Mutations in a nanobody designed against phage P2 tail assembly protein E

Target, tail assembly protein E of Escherichia phage P2: MNKENVITLDNPVKRGEQVIEQVTLMKPSAGTLRGVSLAAVANSEVDALIKVLPRMTAPMLTEQEVAALELPDLVALAGKVVGFLSPNSVQ

Starting nanobody (numbered sequentially along the chain): QLQLVESGGGLVQAGGSLRLSCTASGSYEAIGWFRQGPGKEREFVAYIIASDGKTYYADSVKGRFTISRDNAKNTLYLQMNSLKSEDTAVYYCAALGYYSGKRRLVWGKGTRVTVSS

A model of the two together, with the target as the first chain:
Amino acid sequence: MNKENVITLDNPVKRGEQVIEQVTLMKPSAGTLRGVSLAAVANSEVDALIKVLPRMTAPMLTEQEVAALELPDLVALAGKVVGFLSPNSVQ
Amino acid sequence: QLQLVESGGGLVQAGGSLRLSCTASGSYEAIGWFRQGPGKEREFVAYIIASDGKTYYADSVKGRFTISRDNAKNTLYLQMNSLKSEDTAVYYCAALGYYSGKRRLVWGKGTRVTVSS
């Protein structure tokens, strides 16, 4: 399960001398969504993702770091978030 | 508004091939495929960036899957070859674009792919 939630960043996040090449996404709790519209997160709105991804990543990314992600990396993380909210087995 | 309609899912034997299609009803910045297998988390499969046409693939599908698009038809394709049982999943088309004035990832309803041995 943790292996499935590890995302390798195509463009690693640099934090001074530290380089973050991978992040693990953690399943959200009700507290994770505090102060953020559930509908906005469920609809994958970028502004909402910038707010919740810091609460869902290990190592923790800042809002500024999430906002600076390249599109492929942002999209990969957004898909994991939606997957946690939509345990879809049949449509 | 941006909408995505997938098709092409079905039952196929291991080693076989399928092509998925996704027709978009608007503009996007990036478009691609995710999948979610039984009891598994949703995972990235492949993506195309609209502005430069660059493609990105998950390691688990490189060399077997090819993403492409026909811009005249505003249609995305996923050619899946050498299918394995672990490729069994609901495949979702997803596009980053604007919907109701919000920049968001727009999702299709998904199409089911089942790979039998």
């Amino acid at each position: 399960m943790n292996k499935e939630n590890v995302i390798t960043l195509d463009n690693p996040v640099k934090r001074g001398e530290q380089v973050i090449e991978q992040v693990t996404l953690m399943k959200p709790s009700a507290g994770t969504l505090r102060g953020v519209s559930l509908a906005a997160v469920a609809n994958s709105e970028v502004d909402a993702l910038i707010k919740v991804l810091p609460r869902m990543t290990a190592p923790m990314l800042t809002e500024q770091e999430v906002a600076a992600l390249e599109l492929p990396d942002l999209v990969a993380l957004a898909g994991k978030v939606v997957g946690f909210l939509s345990p879809n087995s049949v449509q | 508004q941006l909408q995505l309609v997938e098709s092409g899912g079905g039952l196929v034997q291991a080693g076989g091939s399928l092509r998925l299609s996704c027709t978009a009803s608007g503009s996007y910045e990036a478009i691609g495929w995710f999948r979610q297998g039984p009891g598994k988390e949703r995972e990235f499969v492949a993506y195309i960036i609209a502005s430069d046409g660059k493609t990105y693939y998950a390691d688990s599908v490189k060399g077997r899957f090819t993403i492409s698009r026909d811009n005249a038809k505003n249609t995305l394709y996923l050619q899946m070859n050498s299918l394995k049982s672990e490729d069994t999943a609901v495949y979702y088309c997803a596009a980053l674009g604007y919907y109701s004035g919000k920049r968001r990832l727009v999702w299709g309803k998904g199409t089911r792919v089942t790979v039998s041995s």

All structures were modeled, so every effect on binding is a prediction rather than a measurement.

(1) The first mutant had glycine in place of Ala30 and valine in place of Arg104. Ala30 had no consistent target contact, while Arg104 hydrogen-bonded to the backbone of target Asn43 and lay against Asn43 and Glu45. The mutant came out far behind in the prediction. It could not be placed reliably on the target, and the two mutations' effects could not be separated.

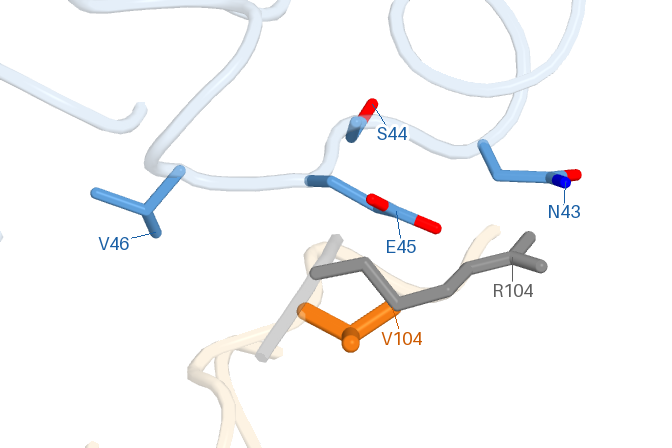
Valine (new side chain, orange) in place of Arg104 (old, gray), with target Asn43 to Val46 (blue). Each close-up shows one of several predicted models, with close polar atoms joined by dashes; the text counts only contacts that most of the models share.

(2) Lysine was put in place of Arg103, which touched target Val46 and shared a backbone-to-backbone hydrogen bond with it. This mutant was predicted to bind more weakly. Both contacts survived; elsewhere, binder Gly39 gained a backbone bond to target Gln91, and binder Glu41 lost its packing against target Glu4. Positive charge alone apparently could not substitute for arginine.

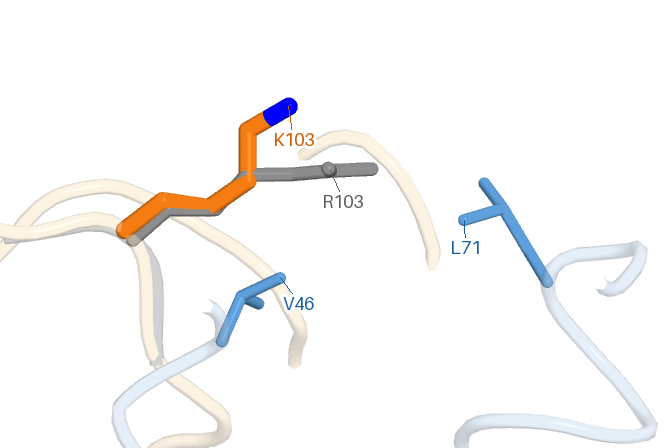
Lysine in place of Arg103, with target Val46 and Leu71.

(3) Histidine in place of Lys102 was combined with leucine in place of Arg103. The old residues rested on target Glu45 and Val46, respectively. The prediction put the pair far behind the parent sequence. No dependable binding arrangement emerged, and either mutation could have been responsible.

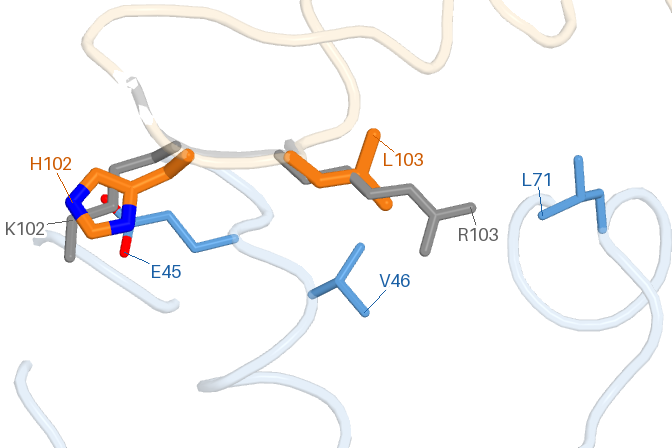
Histidine and leucine in place of Lys102 and Arg103, with target Glu45, Val46 and Leu71.

(4) This mutant carried tryptophan in place of Tyr56, which contacted target Asp10 and Pro72, and valine in place of Arg103, the partner of target Val46. Much weaker binding was predicted. The modeled complex was too uncertain to show whether the larger ring or the branched valine was at fault.

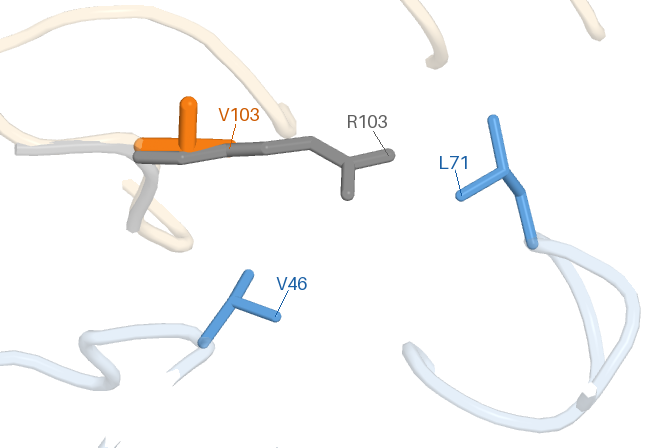
Valine in place of Arg103, with target Val46 and Leu71.

(5) Threonine was tried in place of Arg104, which reached target Asn43 and Glu45. It came out behind in the prediction. Threonine only grazed target residues 43 to 46, and the bond to Asn43 was gone. Gains elsewhere, including a salt bridge from binder Lys102 to target Glu45, apparently did not compensate for the change.

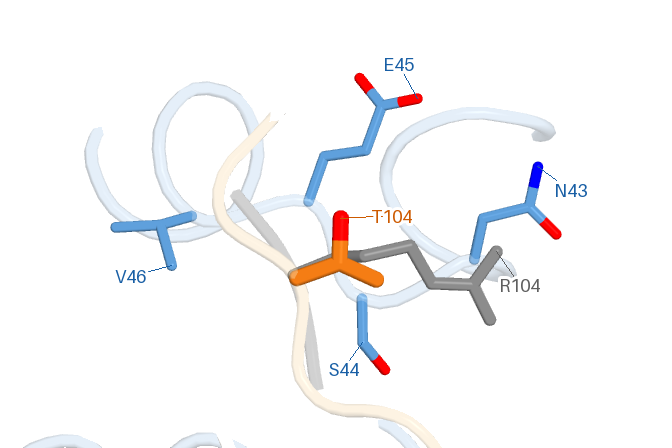
Threonine in place of Arg104, with target Asn43 to Val46.

(6) Serine in place of Ala30, which lacked a regular target contact, accompanied glutamate in place of Arg103, which paired with target Val46. The mutant came out ahead in the prediction and became the parent sequence. Ser30 brushed target Leu71, and Glu103 kept both Val46 contacts despite the reversed charge, as a backbone bond allows. These contacts did not explain the gain.

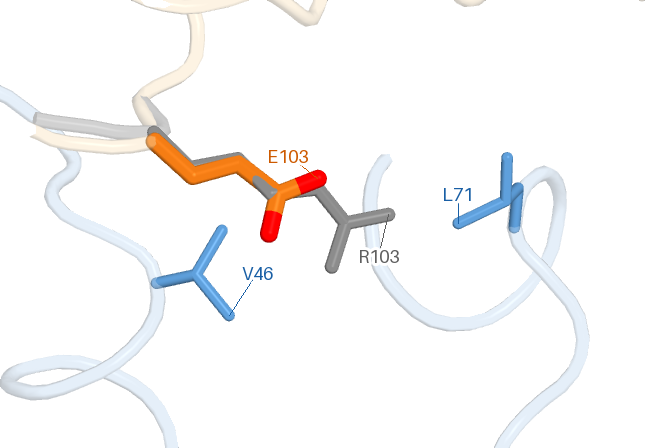
Glutamate in place of Arg103, with target Val46 and Leu71.

(7) Threonine was introduced in place of Lys102, which lay against target Glu45. The mutant was predicted to bind much more weakly. It had no well-defined position on the target, suggesting that a long, positive side chain beside the acidic Glu45 helped to locate the binder's loop.

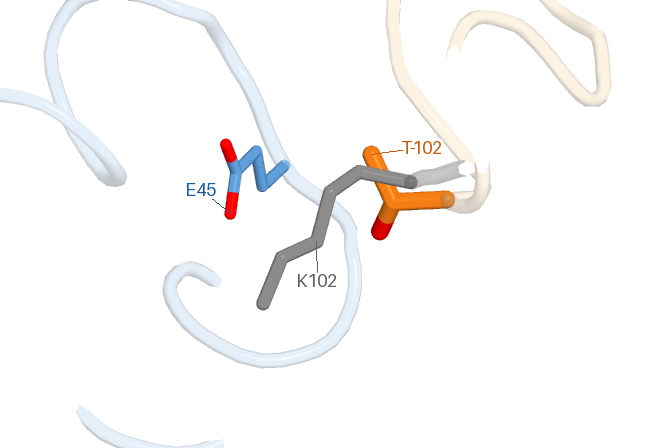
Threonine in place of Lys102, with target Glu45.

(8) Methionine stood in place of Tyr47, which touched target Val75, and lysine in place of Tyr56, which touched target Asp10 and Pro72. In the prediction this mutant probably came out behind. Met47 contacted target Pro72 and Val75, while Lys56 formed salt bridges with target Asp10 and Asp73 and bonded to the Thr8 backbone. However, binder Leu96, Arg104 and Leu105 each lost a contact, which may have outweighed the new charge pairs.

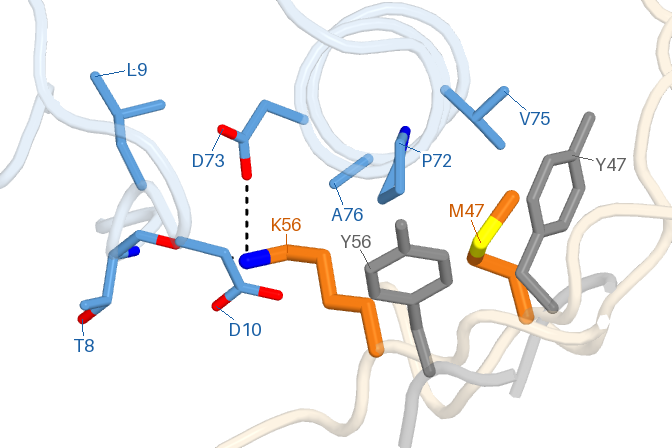
Methionine and lysine in place of Tyr47 and Tyr56, with target residues including Asp10, Pro72, Asp73 and Val75.

(9) The next mutant had asparagine in place of Lys102 and leucine in place of Glu103, the neighbors of target Glu45 and Val46. It fell far behind in the prediction. No reliable complex was obtained, as with the earlier mutants lacking Lys102.

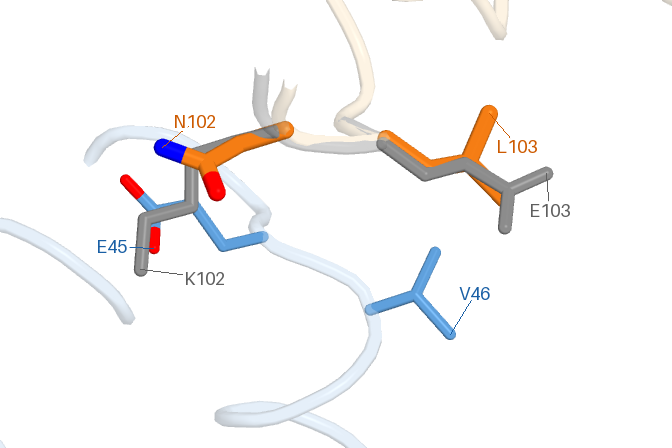
Asparagine and leucine in place of Lys102 and Glu103, with target Glu45 and Val46.

(10) Tyrosine was put in place of Leu105, which paired its backbone with target Ser44 and sat against target Val75. Predicted binding was much weaker. The nanobody found no settled orientation, possibly because the large, polar-tipped ring did not fit against the hydrophobic helix surface.

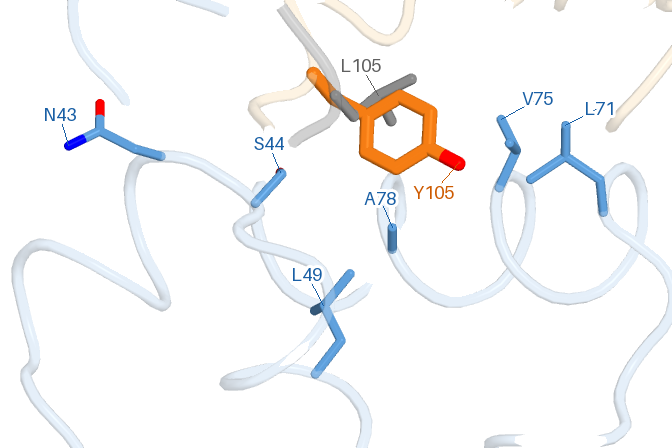
Tyrosine in place of Leu105, with target residues including Ser44, Val75 and Ala78.

(11) Leucine was tried alone in place of Glu103, the partner of target Val46. This mutant was predicted to bind more tightly and became the parent sequence. The contacts were unchanged, but leucine plausibly suited the nonpolar valine better than glutamate did. The result also implicated Asn102 in the decline of mutant 9.

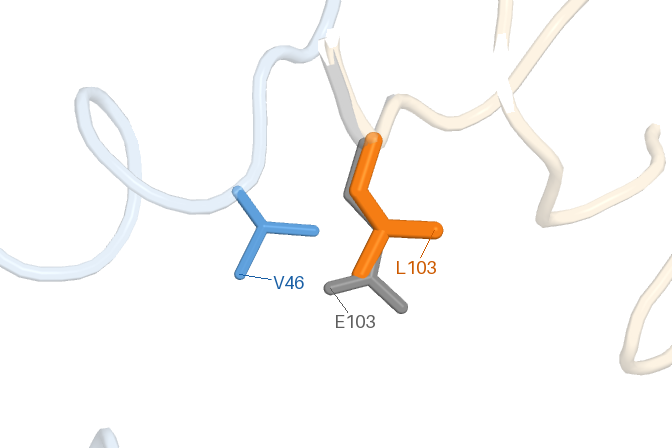
Leucine in place of Glu103, with target Val46.

(12) Proline in place of Tyr99, which had no persistent target contact, was paired with glycine in place of Lys102, which met target Glu45. The pair came out far behind in the prediction. Its placement was uncertain; losing the lysine may have sufficed, although proline and glycine can both reshape a loop.

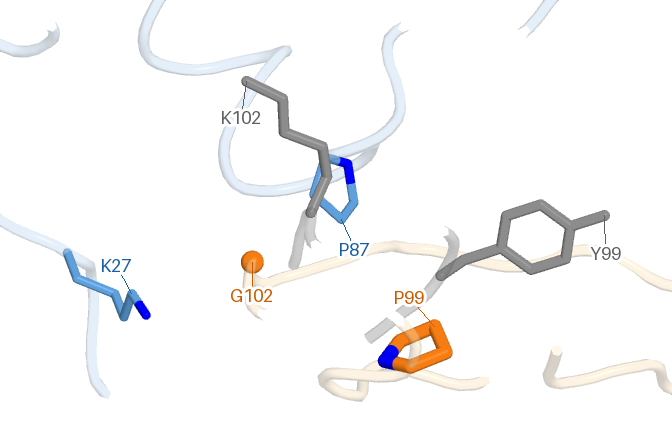
Proline and glycine in place of Tyr99 and Lys102, with the old binder overlaid on the new pose and target Lys27 and Pro87 drawn.

(13) Tyrosine was introduced in place of Leu103, which lay on target Val46 and bonded to its backbone. The prediction was for much weaker binding. No trustworthy interface emerged, so a position that had accommodated either charge seemed intolerant of a bulky, rigid ring.

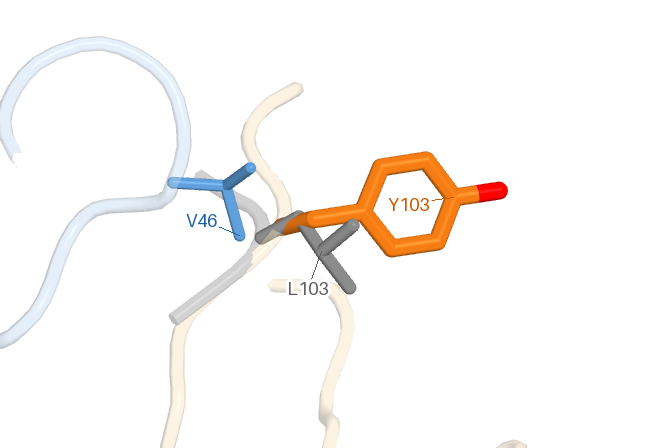
Tyrosine in place of Leu103, with target Val46.

(14) This mutant carried methionine in place of Leu96, which touched target Leu71, and threonine in place of Arg104, which engaged target Asn43 and Glu45. It finished far behind in the prediction. Contacts with Leu71 and Glu45 remained, but the nanobody shifted, its Phe34 moving from target Gly79 toward Leu71 and Pro72. Threonine had been unfavorable in mutant 5; methionine's share was unresolved.

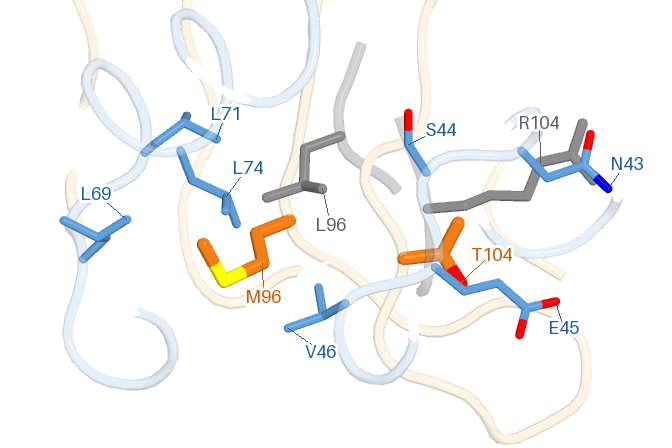
Methionine and threonine in place of Leu96 and Arg104, with target residues including Asn43, Glu45 and Leu71.

(15) Arginine was put back in place of Leu103, beside target Val46. The mutant came out ahead in the prediction and became the parent sequence, retaining Ser30. Arginine made the same Val46 contacts, and binder Ile49 lost touch with target Leu71, so the contacts offered no clear reason.

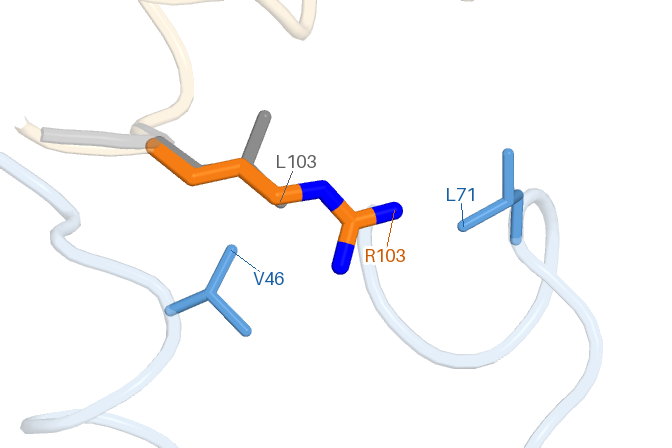
Arginine in place of Leu103, with target Val46 and Leu71.

(16) Leucine in place of Arg103, which met target Val46, was combined with isoleucine in place of Leu105, which met target Ser44 and Val75. Weaker binding was predicted. Both backbone bonds held and Ile105 also reached target Leu74, but the nanobody shifted and lost contacts with target Glu4. Leu103 alone had trailed arginine without such a shift, suggesting that isoleucine's branching caused the movement.

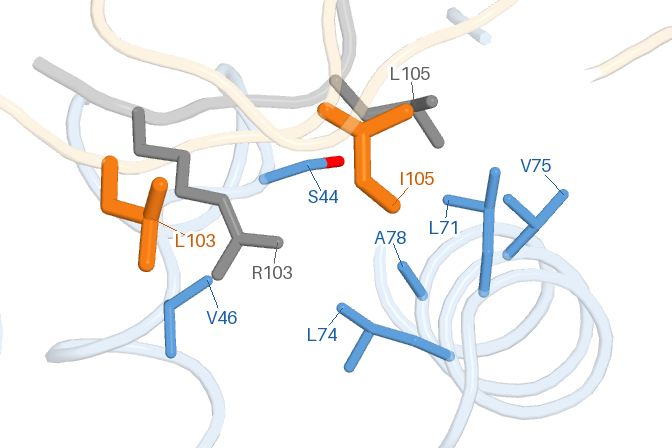
Leucine and isoleucine in place of Arg103 and Leu105, with target residues including Ser44, Val46, Leu74 and Val75.

(17) Aspartate was tried in place of Arg104, which contacted target Asn43 and Glu45. The prediction left it far behind. The nanobody adopted a different pose, with Asp104 just skimming target Val46, perhaps because target Glu45 repelled the new negative charge.

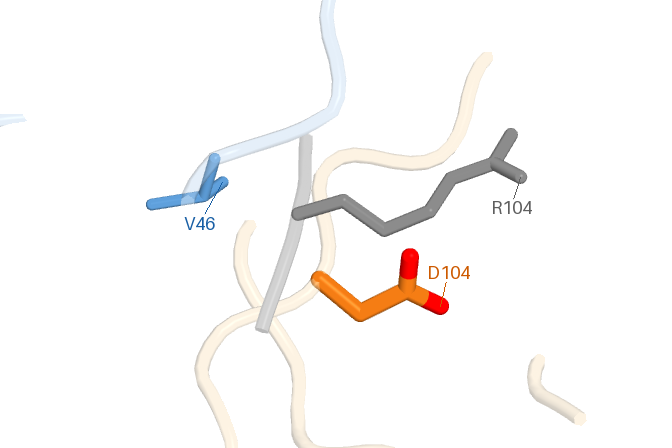
Aspartate in place of Arg104, with the old binder overlaid on the new pose and target Val46 drawn.

(18) Phenylalanine stood in place of Arg104, the neighbor of target Asn43 and Glu45. This mutant was predicted to bind far more weakly. The ring lay on Glu45 without bonding to Asn43, and the nanobody slid, losing contacts with target Glu4 and Gly79. Its rigid bulk may have displaced the loop.

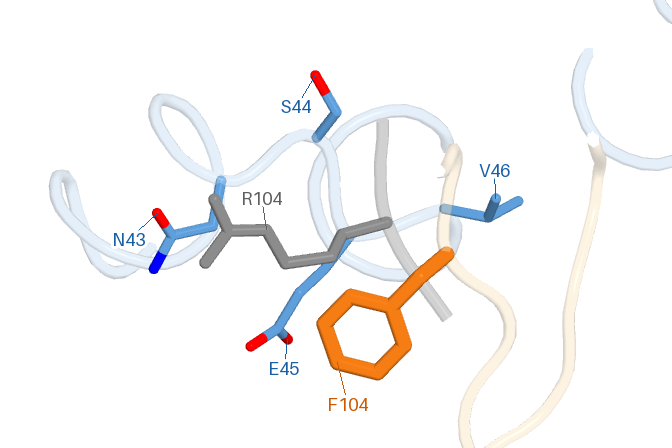
Phenylalanine in place of Arg104, with target Asn43 to Val46.

(19) Serine was put in place of Arg104, which bonded to target Asn43 and touched Glu45. It came out about level in the prediction, and the parent sequence was kept. Serine only brushed target residues 43 to 46, while binder Gln36, Ile49 and Lys109 gained contacts with target Asn88, Leu71 and Gln91, respectively. The Asn43 bond thus seemed dispensable, and other replacements may have suffered more from shape or charge.

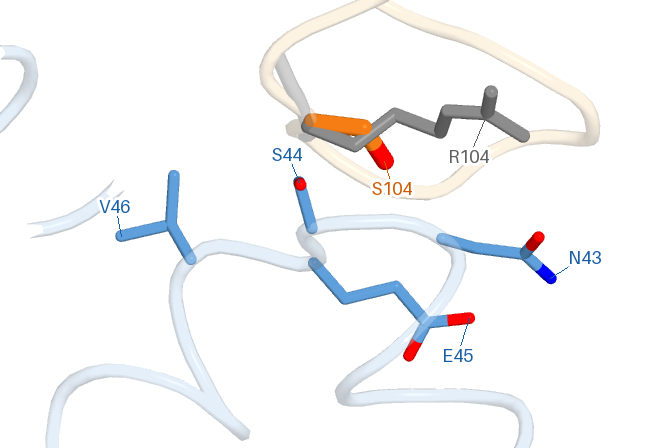
Serine in place of Arg104, with target Asn43 to Val46.

The best design overall was mutant 15: QLQLVESGGGLVQAGGSLRLSCTASGSYESIGWFRQGPGKEREFVAYIIASDGKTYYADSVKGRFTISRDNAKNTLYLQMNSLKSEDTAVYYCAALGYYSGKRRLVWGKGTRVTVSS

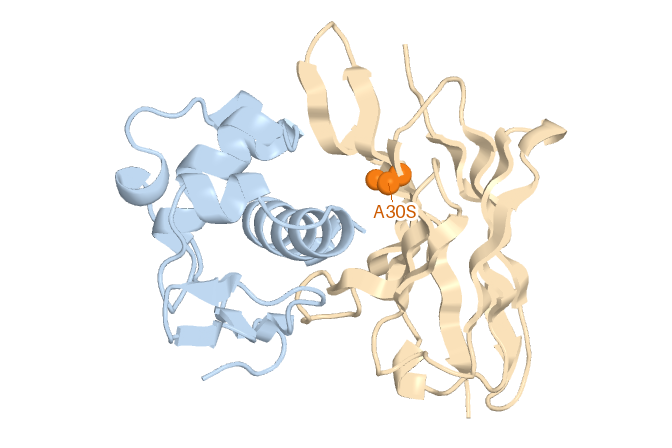
The final complex, with the target pale blue, the binder pale orange and the altered side chain, Ser30, as orange spheres.

This design came out far ahead of the start in the prediction, yet differed only by serine in place of Ala30. That mutation therefore carried the gain, although its marginal contact with target Leu71 did not explain why.

The predictions favored a binder loop that paired its backbone with target Ser44 and Val46 through positions 105 and 103. They favored lysine at 102, beside target Glu45, and leucine at 105, against target Val75. At 103, arginine led leucine, which led glutamate; at 104, arginine or the small, neutral serine did best.

Around that loop, aromatic and aliphatic binder residues (Phe34, Phe44, Tyr47, Ile49, Tyr56, Leu96 and Trp107) covered the target helix from Leu71 to Val82, and binder Glu41 formed a salt bridge with target Lys27, though none of these was mutated alone. The predictions favored keeping this surface along with Ser30, and avoiding replacement of Lys102, tyrosine at 103 or 105, and acidic, aromatic or beta-branched side chains at 104.